User: The target is D,D-heptose 1,7-bisphosphate phosphatase from Bacteroidota: MDFEIPKIDTSWTLFLDRDGVINKKLKNKYIKNIDEFEFLPNALEAIRLLSSCFHKIFIVTNQQGISKLLMTEDDLYKVHQHLLKEVKNFGGRIDAIYHAPELADENSIMRKPNIGMALKAKEEFPSIDFKKSIMIGDSISDMKFAKNLNMFGIFIGQSEKYFCIDSLMNLTKIL

The starting design is a 68-residue minibinder: DRRRRRMIRALERMIEALREIRRAYVRATNPELGGPDFNPNSNNPFLRAISRMIRALEYRLVALFRQQ

In silico complex, binder last:
Amino acid sequence: MDFEIPKIDTSWTLFLDRDGVINKKLKNKYIKNIDEFEFLPNALEAIRLLSSCFHKIFIVTNQQGISKLLMTEDDLYKVHQHLLKEVKNFGGRIDAIYHAPELADENSIMRKPNIGMALKAKEEFPSIDFKKSIMIGDSISDMKFAKNLNMFGIFIGQSEKYFCIDSLMNLTKIL
Amino acid sequence: DRRRRRMIRALERMIEALREIRRAYVRATNPELGGPDFNPNSNNPFLRAISRMIRALEYRLVALFRQQ
């Protein structure tokens, strides 16, 4: 199946998964503090470049470690404040971060692939047009999230089902 | 508008309060908590009931988001 990236302009919105897109994943663990948080190579530079391409850039992230009692909301807040500081210091922009703290088996409306986080973003930023939006993630739930909202989904990895890139920096080369 | 946004905020507060009650109950009834495989909602009728209440409020919240 042939996929073509849509022709975008500066009215478009970018939605990013966090883990595996912006920062390195931990094996069978949750990132609970700043010491465990590490940006992927070139992620900060990619976000800087993408900030001039999109009207808004959001992070949408599933964080069930909170409901598993492995971390608190305040722990996550500190990690996200660090993320935002480093993005700003590198010259980039993230307009808001949304997270779903629920367990996967609760099937919460707020947890990807369900669309609650995107609907909350649109409530706070009414100019969002999901049909003029890109979602980037490294999991099937991210691609289903995109499909559920009629966004263009981009998969980080290898797949015959999705438009694929190797890293967030590669997106900057194909826009 | 103002009424809709007040309801959204109220539902968000109710959901967070129920999540806190659920977490407090789990801490009180499971003193050795944690781990990647821990699932506090499994096989507990009280926790399942709270989770169903949270889900119902989430449906209401999403309906309000869609009214914009």
């Amino acid at each position: 199946m042939d996929f073509e990236i849509p022709k975008i302009d500066t009215s478009w919105t970018l939605f990013l998964d966090r883990d595996g897109v912006i920062n390195k994943k931990l094996k069978n663990k949750y990132i609970k503090n700043i010491d465990e948080f590490e940006f992927l190579p070139n992620a900060l530079e990619a976000i800087r470049l993408l900030s001039s391409c999109f009207h808004k850039i959001f992070i949408v992230t599933n964080q069930q470690g909170i409901s598993k009692l492995l971390m608190t909301e305040d722990d996550l807040y500190k990690v996200h404040q660090h993320l935002l500081k480093e993005v700003k210091n590198f010259g980039g922009r993230i307009d808001a971060i949304y997270h779903a703290p629920e367990l996967a088996d609760e099937n919460s409306i707020m947890r990807k692939p369900n669309i609650g986080m995107a609907l909350k973003a649109k409530e706070e930023f009414p100019s969002i047009d999901f049909k003029k939006s890109i979602m980037i993630g490294d999991s099937i739930s991210d691609m289903k999230f995109a499909k559920n909202l009629n966004m263009f989904g981009i998969f980080i990895g290898q797949s015959e089902k999705y438009f694929c890139i190797d890293s967030l920096m590669n997106l900057t080369k194909i826009l | 508008d103002r009424r809709r946004r007040r309801m959204i905020r109220a539902l968000e507060r109710m959901i967070e309060a129920l999540r806190e009650i659920r977490r407090a109950y789990v801490r009180a009834t499971n003193p050795e908590l944690g781990g990647p495989d821990f699932n506090p909602n499994s096989n507990n009728p009280f926790l399942r009931a709270i989770s169903r209440m949270i889900r119902a409020l989430e449906y209401r919240l999403v309906a309000l988001f869609r009214q914009q």

How does it sit?

Reply: It uses two helices and the loop between them. Helix 1 pairs arginines with target E102, E106 and E123, the loop lies against target K68, L69 and L103, and helix 2 covers target I109 and L119. All structures and binding changes here are computed, with no measurement to confirm them. Each mutant is compared with the template, the best binder so far.

User: Loop residue N43 has no steady target contact. Is N43P predicted to improve or spoil binding?

Reply: It tends to spoil it. Proline makes no steady contact either, so contacts don't explain this. It may constrain the loop unfavorably.

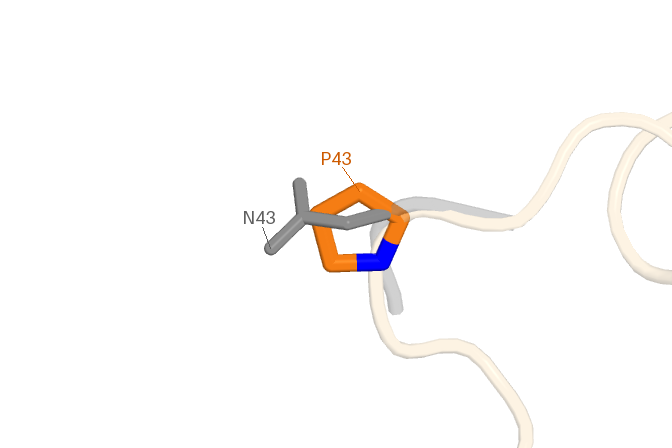
N43P, with no target residue near enough to draw; close-ups show old side chains in gray, new ones in orange and target residues in blue. These views use one predicted model apiece and draw its polar contacts as dashes; the text counts only contacts that most of the models share.

User: Loop residue L33 grazes target L69. After L33F, does predicted binding go down?

Reply: No, it goes up, and this mutant becomes the template. F33 has no steady contact, while binder R23 gains target I66 and binder F38 loses target L69. Any benefit seems indirect.

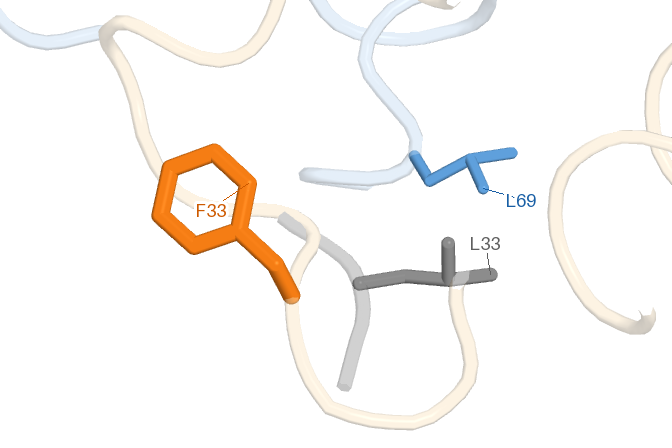
L33F beside target L69.

User: Next is F33P+V62E+F65W. F33 has no steady partner. On helix 2, V62 touches target L119, and F65 touches target L119, K120 and E123. Is modelled binding less or more avid?

Reply: More avid, and all three mutations carry forward. P33 has no steady contact, E62 keeps target L119, and W65 adds target M110 and G116 to the old contacts. The larger ring plausibly buries more surface, though no mutation is isolated.

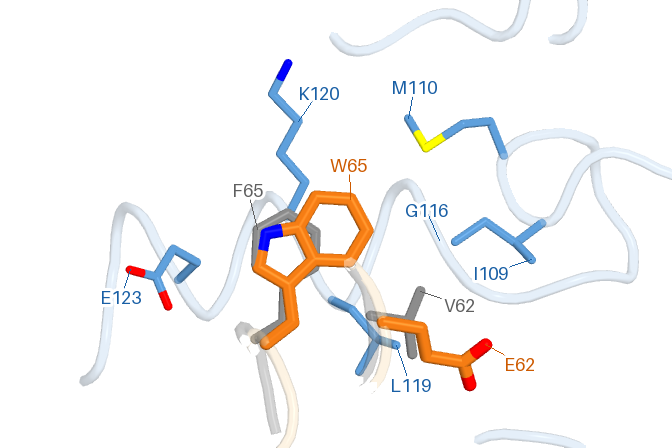
F65W and V62E with target I109, M110, G116, L119, K120 and E123.

User: In R27E+D37P+W65L, helix 1's R27 skims target L69, the loop's D37 skims target K68, and W65 covers the patch just described. Is the predicted effect on affinity positive, negative or null?

Reply: Strongly negative. E27 still skims target L69 and P37 rests on target K68 and L103, but L65 keeps only target L119 and E123, and the pose shifts. Losing the broad ring may matter, as may stiffening the loop.

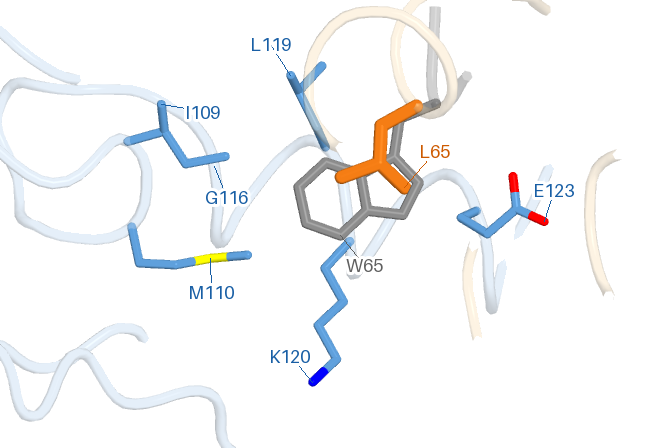
W65L with target M110, G116, L119, K120 and E123.

User: I54, on helix 2, hardly reaches target E102. Does I54R reduce predicted affinity?

Reply: No, it raises it, giving a new template. R54 lies against target E102 and S108, forms salt bridges with target E102 and E106, and hydrogen-bonds to the latter's backbone. A polar side chain probably suits this acidic patch better than isoleucine.

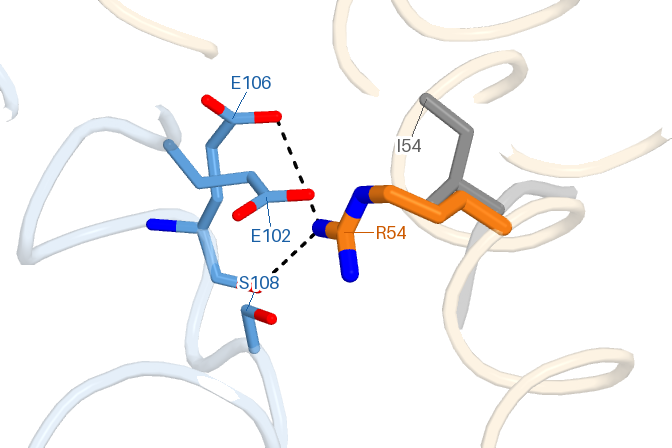
I54R with target E102, E106 and S108.

User: On helix 1, R5 pairs with target E123 and E12 brushes target K120, while the loop's F38 now rests on target K68 and L69. Is R5K+E12D+F38Y expected to stick better?

Reply: No, worse. K5 keeps the salt bridge, D12 has no steady partner, and Y38 only grazes target K68. Weaker loop packing could contribute, but the three effects can't be separated.

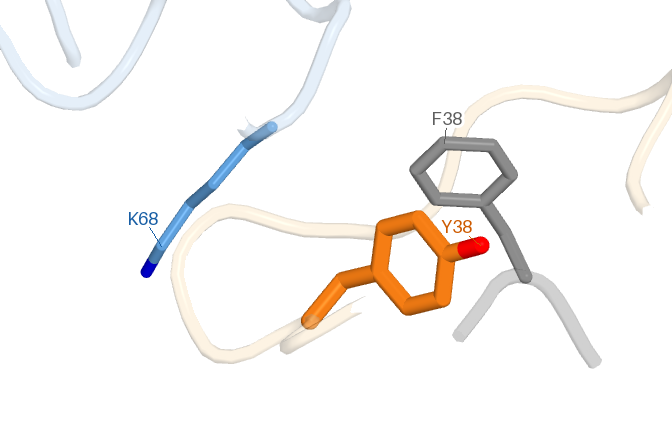
F38Y near target K68, with the old binder laid onto the new pose.

User: S51, on helix 2, hydrogen-bonds to target E106. Does S51A tend to improve or spoil modelled binding?

Reply: It tends to spoil it. Alanine touches target E106 but has no hydroxyl to bond with it. Helix 1 contacts also rearrange, so the missing bond may not be the whole cause.

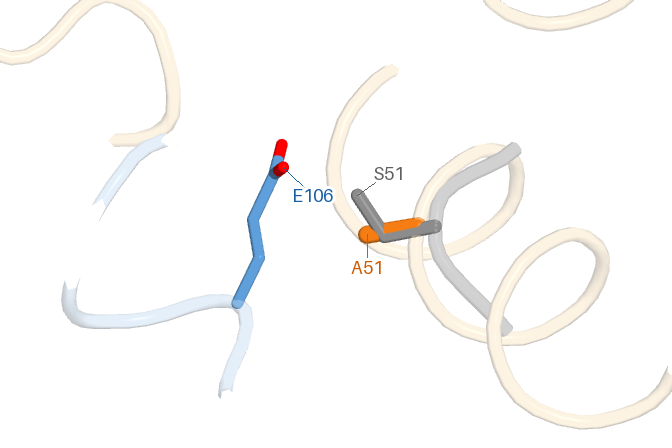
S51A beside target E106.

User: Loop residue N41 lightly touches target L103 and D105. With N41L, does predicted binding fall?

Reply: Yes, it falls. Leucine settles against target L103 and E106, but a nonpolar side chain may be a poor neighbor for that carboxylate.

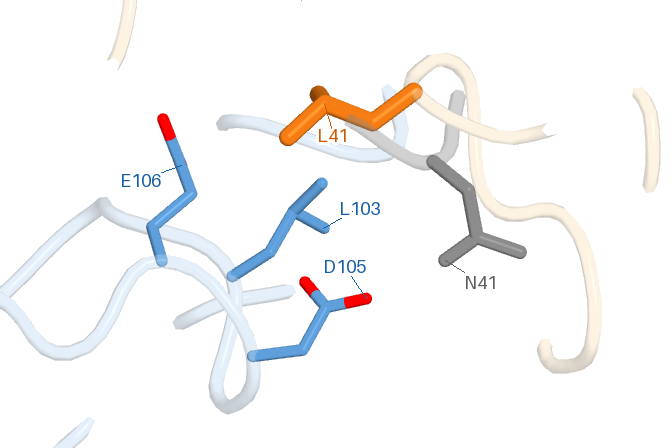
N41L with target L103, D105 and E106.

User: R55, on helix 2, leans on target N107. Is R55W predicted to bind less or more avidly than the template?

Reply: About equally, so the template stays. W55 hydrogen-bonds to the backbone of target E106, while binder S51 loses its bond to that residue. Gains and losses may cancel.

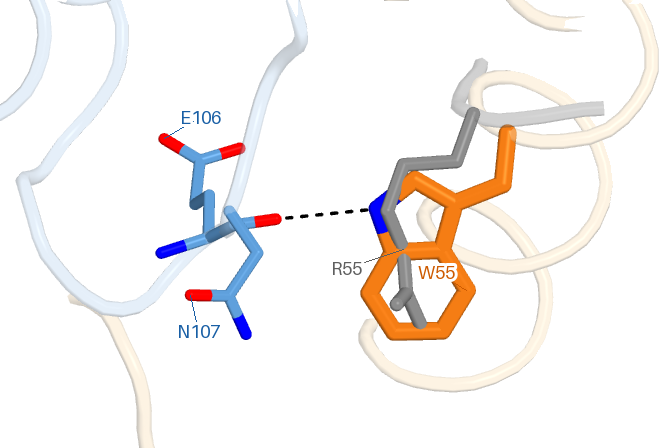
R55W with target E106 and N107.

User: R23, on helix 1, lies against target I66 and L69. Is the computed effect of R23E positive, negative or null?

Reply: Negative. Glutamate only grazes target L69. It probably lacks arginine's reach over these hydrophobic residues, and it brings negative charge toward target E73.

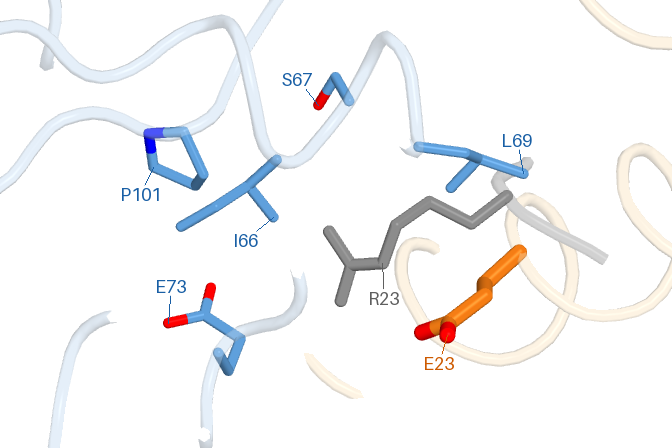
R23E with target I66, S67, L69, E73 and P101.

User: R54 engages target E102, E106 and S108. Does R54Q reduce predicted affinity?

Reply: No, it leaves it about level, and R54 stays. Glutamine keeps just a hydrogen bond to target E102, suggesting that polar contact matters more here than charge. Binder S51's bond to target E106 disappears too, so that bond seems dispensable.

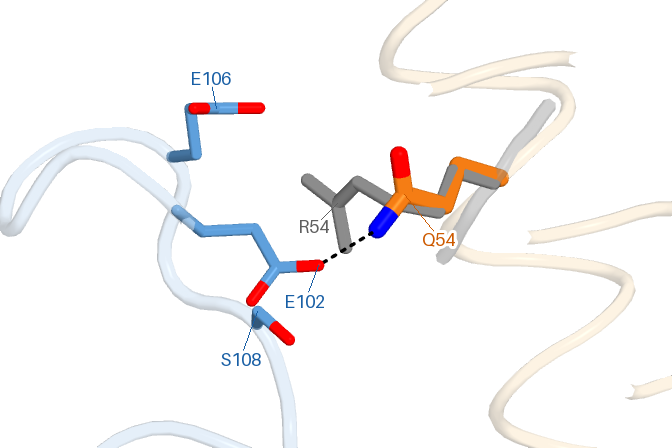
R54Q with target E102, E106 and S108.

User: I8, on helix 1, sits against target E123. Is I8R expected to stick better?

Reply: No, far worse. R8 gains a salt bridge to target E123, but binder R4 loses its own, and binder E12 comes near that like charge. Another arginine may crowd the site, though the contacts don't explain so large a drop.

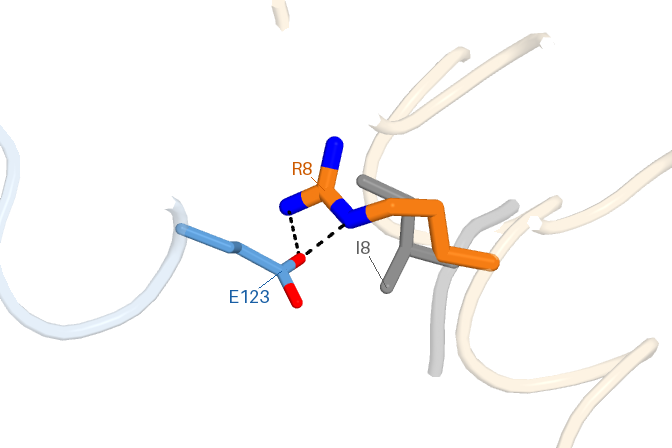
I8R beside target E123.

User: V26, on helix 1, touches target L69. Does V26F tend to improve or spoil predicted binding?

Reply: It tends to spoil it. The ring keeps that contact, but binder F38 loses target L69 and binder P40 loses target L103. The extra bulk probably displaces the loop.

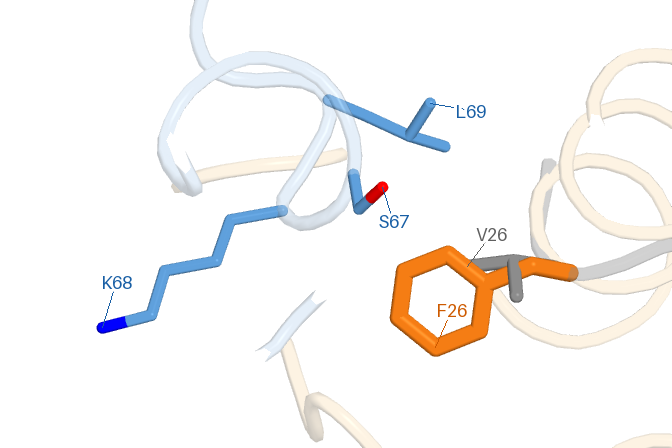
V26F with target S67, K68 and L69.

User: Binder R66, late in helix 2, skims target I115 and L119. After R66I, does modelled binding go down?

Reply: No, it stays about level, and the template is unchanged. Isoleucine only brushes target L119, so this position seems peripheral.

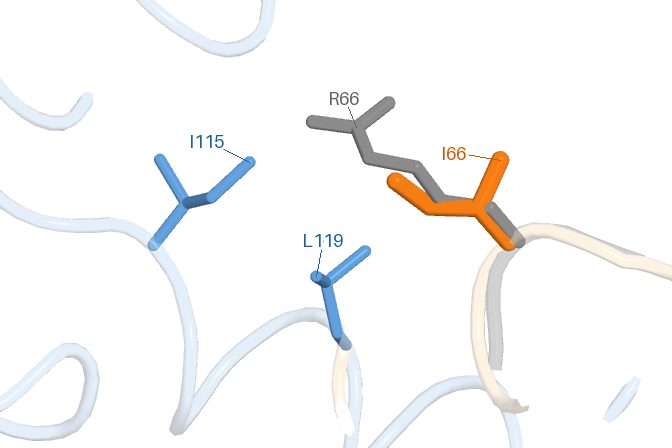
R66I with target I115 and L119.

User: Helix 1's R19 lies on target P101 and pairs with target E102, while R27 and P33 now both touch target L69. Is R19Q+R27S+P33L predicted to bind less or more avidly?

Reply: Much less avidly. Q19 keeps only a hydrogen bond to target E102, and S27 and L33 have no steady contacts. Lost charge pairing and lost packing could both contribute.

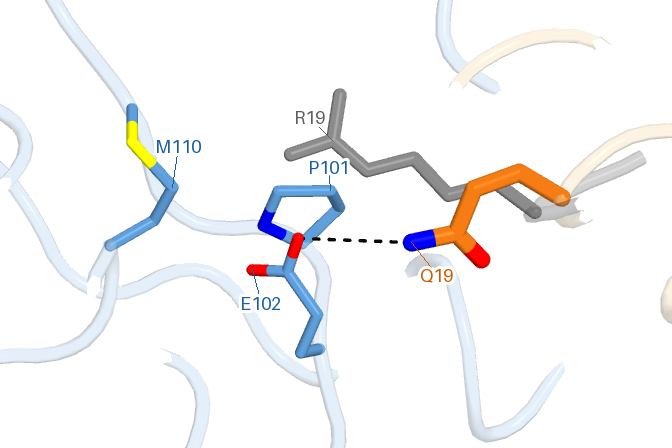
R19Q with target P101, E102 and M110.

User: Helix 1's R22 pairs with target E106, and R23 covers target I66 and L69. Helix 2's E58, near the like-charged target E102, hydrogen-bonds to target S108 and the I109 backbone. Is R22K+R23I+E58A positive, negative or null for predicted affinity?

Reply: Strongly negative. K22 keeps its salt bridge, I23 retains only target L69, and A58 merely touches target I109. Binder R19 also swings from target E102 to E73. Losing the hydrogen bonds may outweigh any relief of repulsion, but the blame can't be assigned.

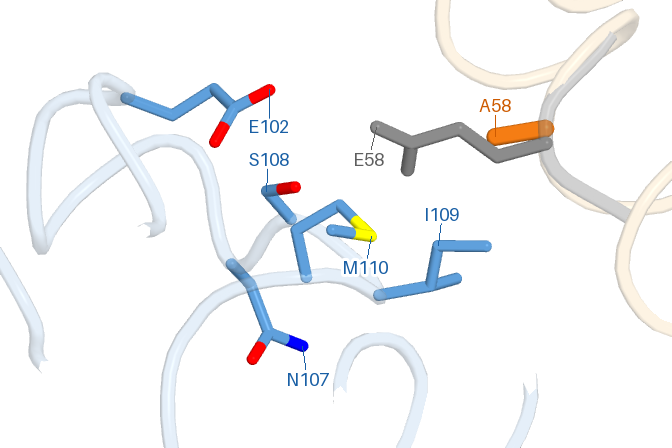
E58A with target E102, S108 and I109.

User: R4, early in helix 1, forms a salt bridge with target E123. Does R4L reduce computed affinity?

Reply: No, it leaves it roughly as is, and R4 stays. Leucine has no steady contact, but binder R9 picks up target E123, which may compensate.

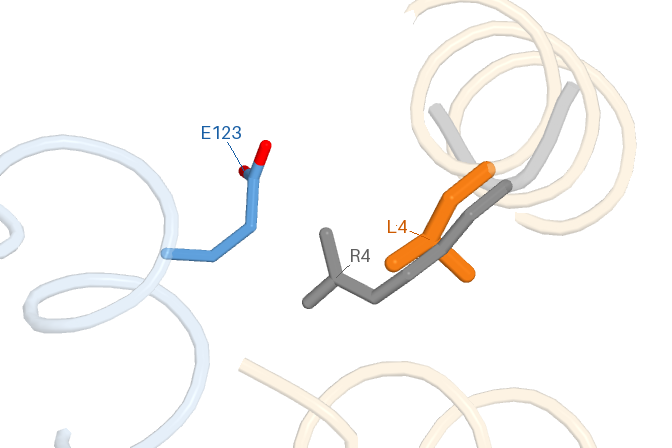
R4L near target E123.

User: V26 touches target L69, R54 engages target E102, E106 and S108, and E62 rests on target L119. Is V26M+R54Y+E62F expected to stick better?

Reply: No, far worse. M26 keeps target L69, Y54 touches and hydrogen-bonds to target E102, and F62 spreads over target I109, I115 and L119. Since glutamine was tolerated at 54, lost salt bridges alone are an unlikely explanation. Added bulk may fit poorly at any of these sites.

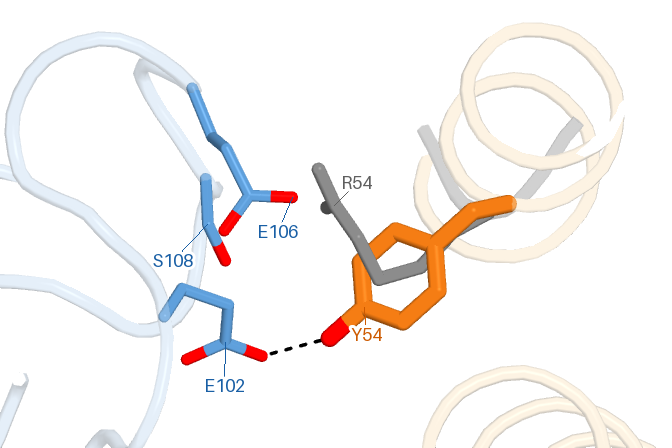
R54Y with target E102, E106 and S108.

User: Which design comes out best?

Reply: The template carrying L33P+I54R+V62E+F65W, predicted to bind far better than the start, with a confidently modelled interface: DRRRRRMIRALERMIEALREIRRAYVRATNPEPGGPDFNPNSNNPFLRAISRMRRALEYRLEALWRQQ

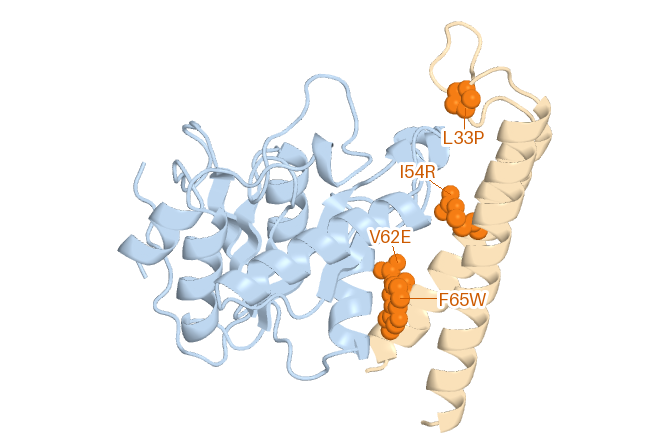
The final complex, with the target pale blue, the binder pale orange and side chains that differ from the start as orange spheres.

User: What does this target want from a binder?

Reply: At the acidic patch of target E102 and E106, the predictions favor polar partners: arginine or glutamine at binder position 54, serine at 51 and asparagine at 41. Around target I66 and L69, they favor long R23 and compact V26, and beside target E123, nonpolar I8.

Evidence from combined mutations is less certain. It supports a broad aromatic at binder position 65, over target M110, G116 and L119, and keeping binder R19, R22, F38 and the hydrogen-bonding E58. Binder positions 4, 55 and 66 tolerate the replacements tried.

The predictions argue against arginine at 8, acid at 23, a bulky ring at 26, nonpolar replacements at 41 or 51, and proline at 43. An added contact can come with weaker predicted binding, so each one needs weighing against what its neighbors lose.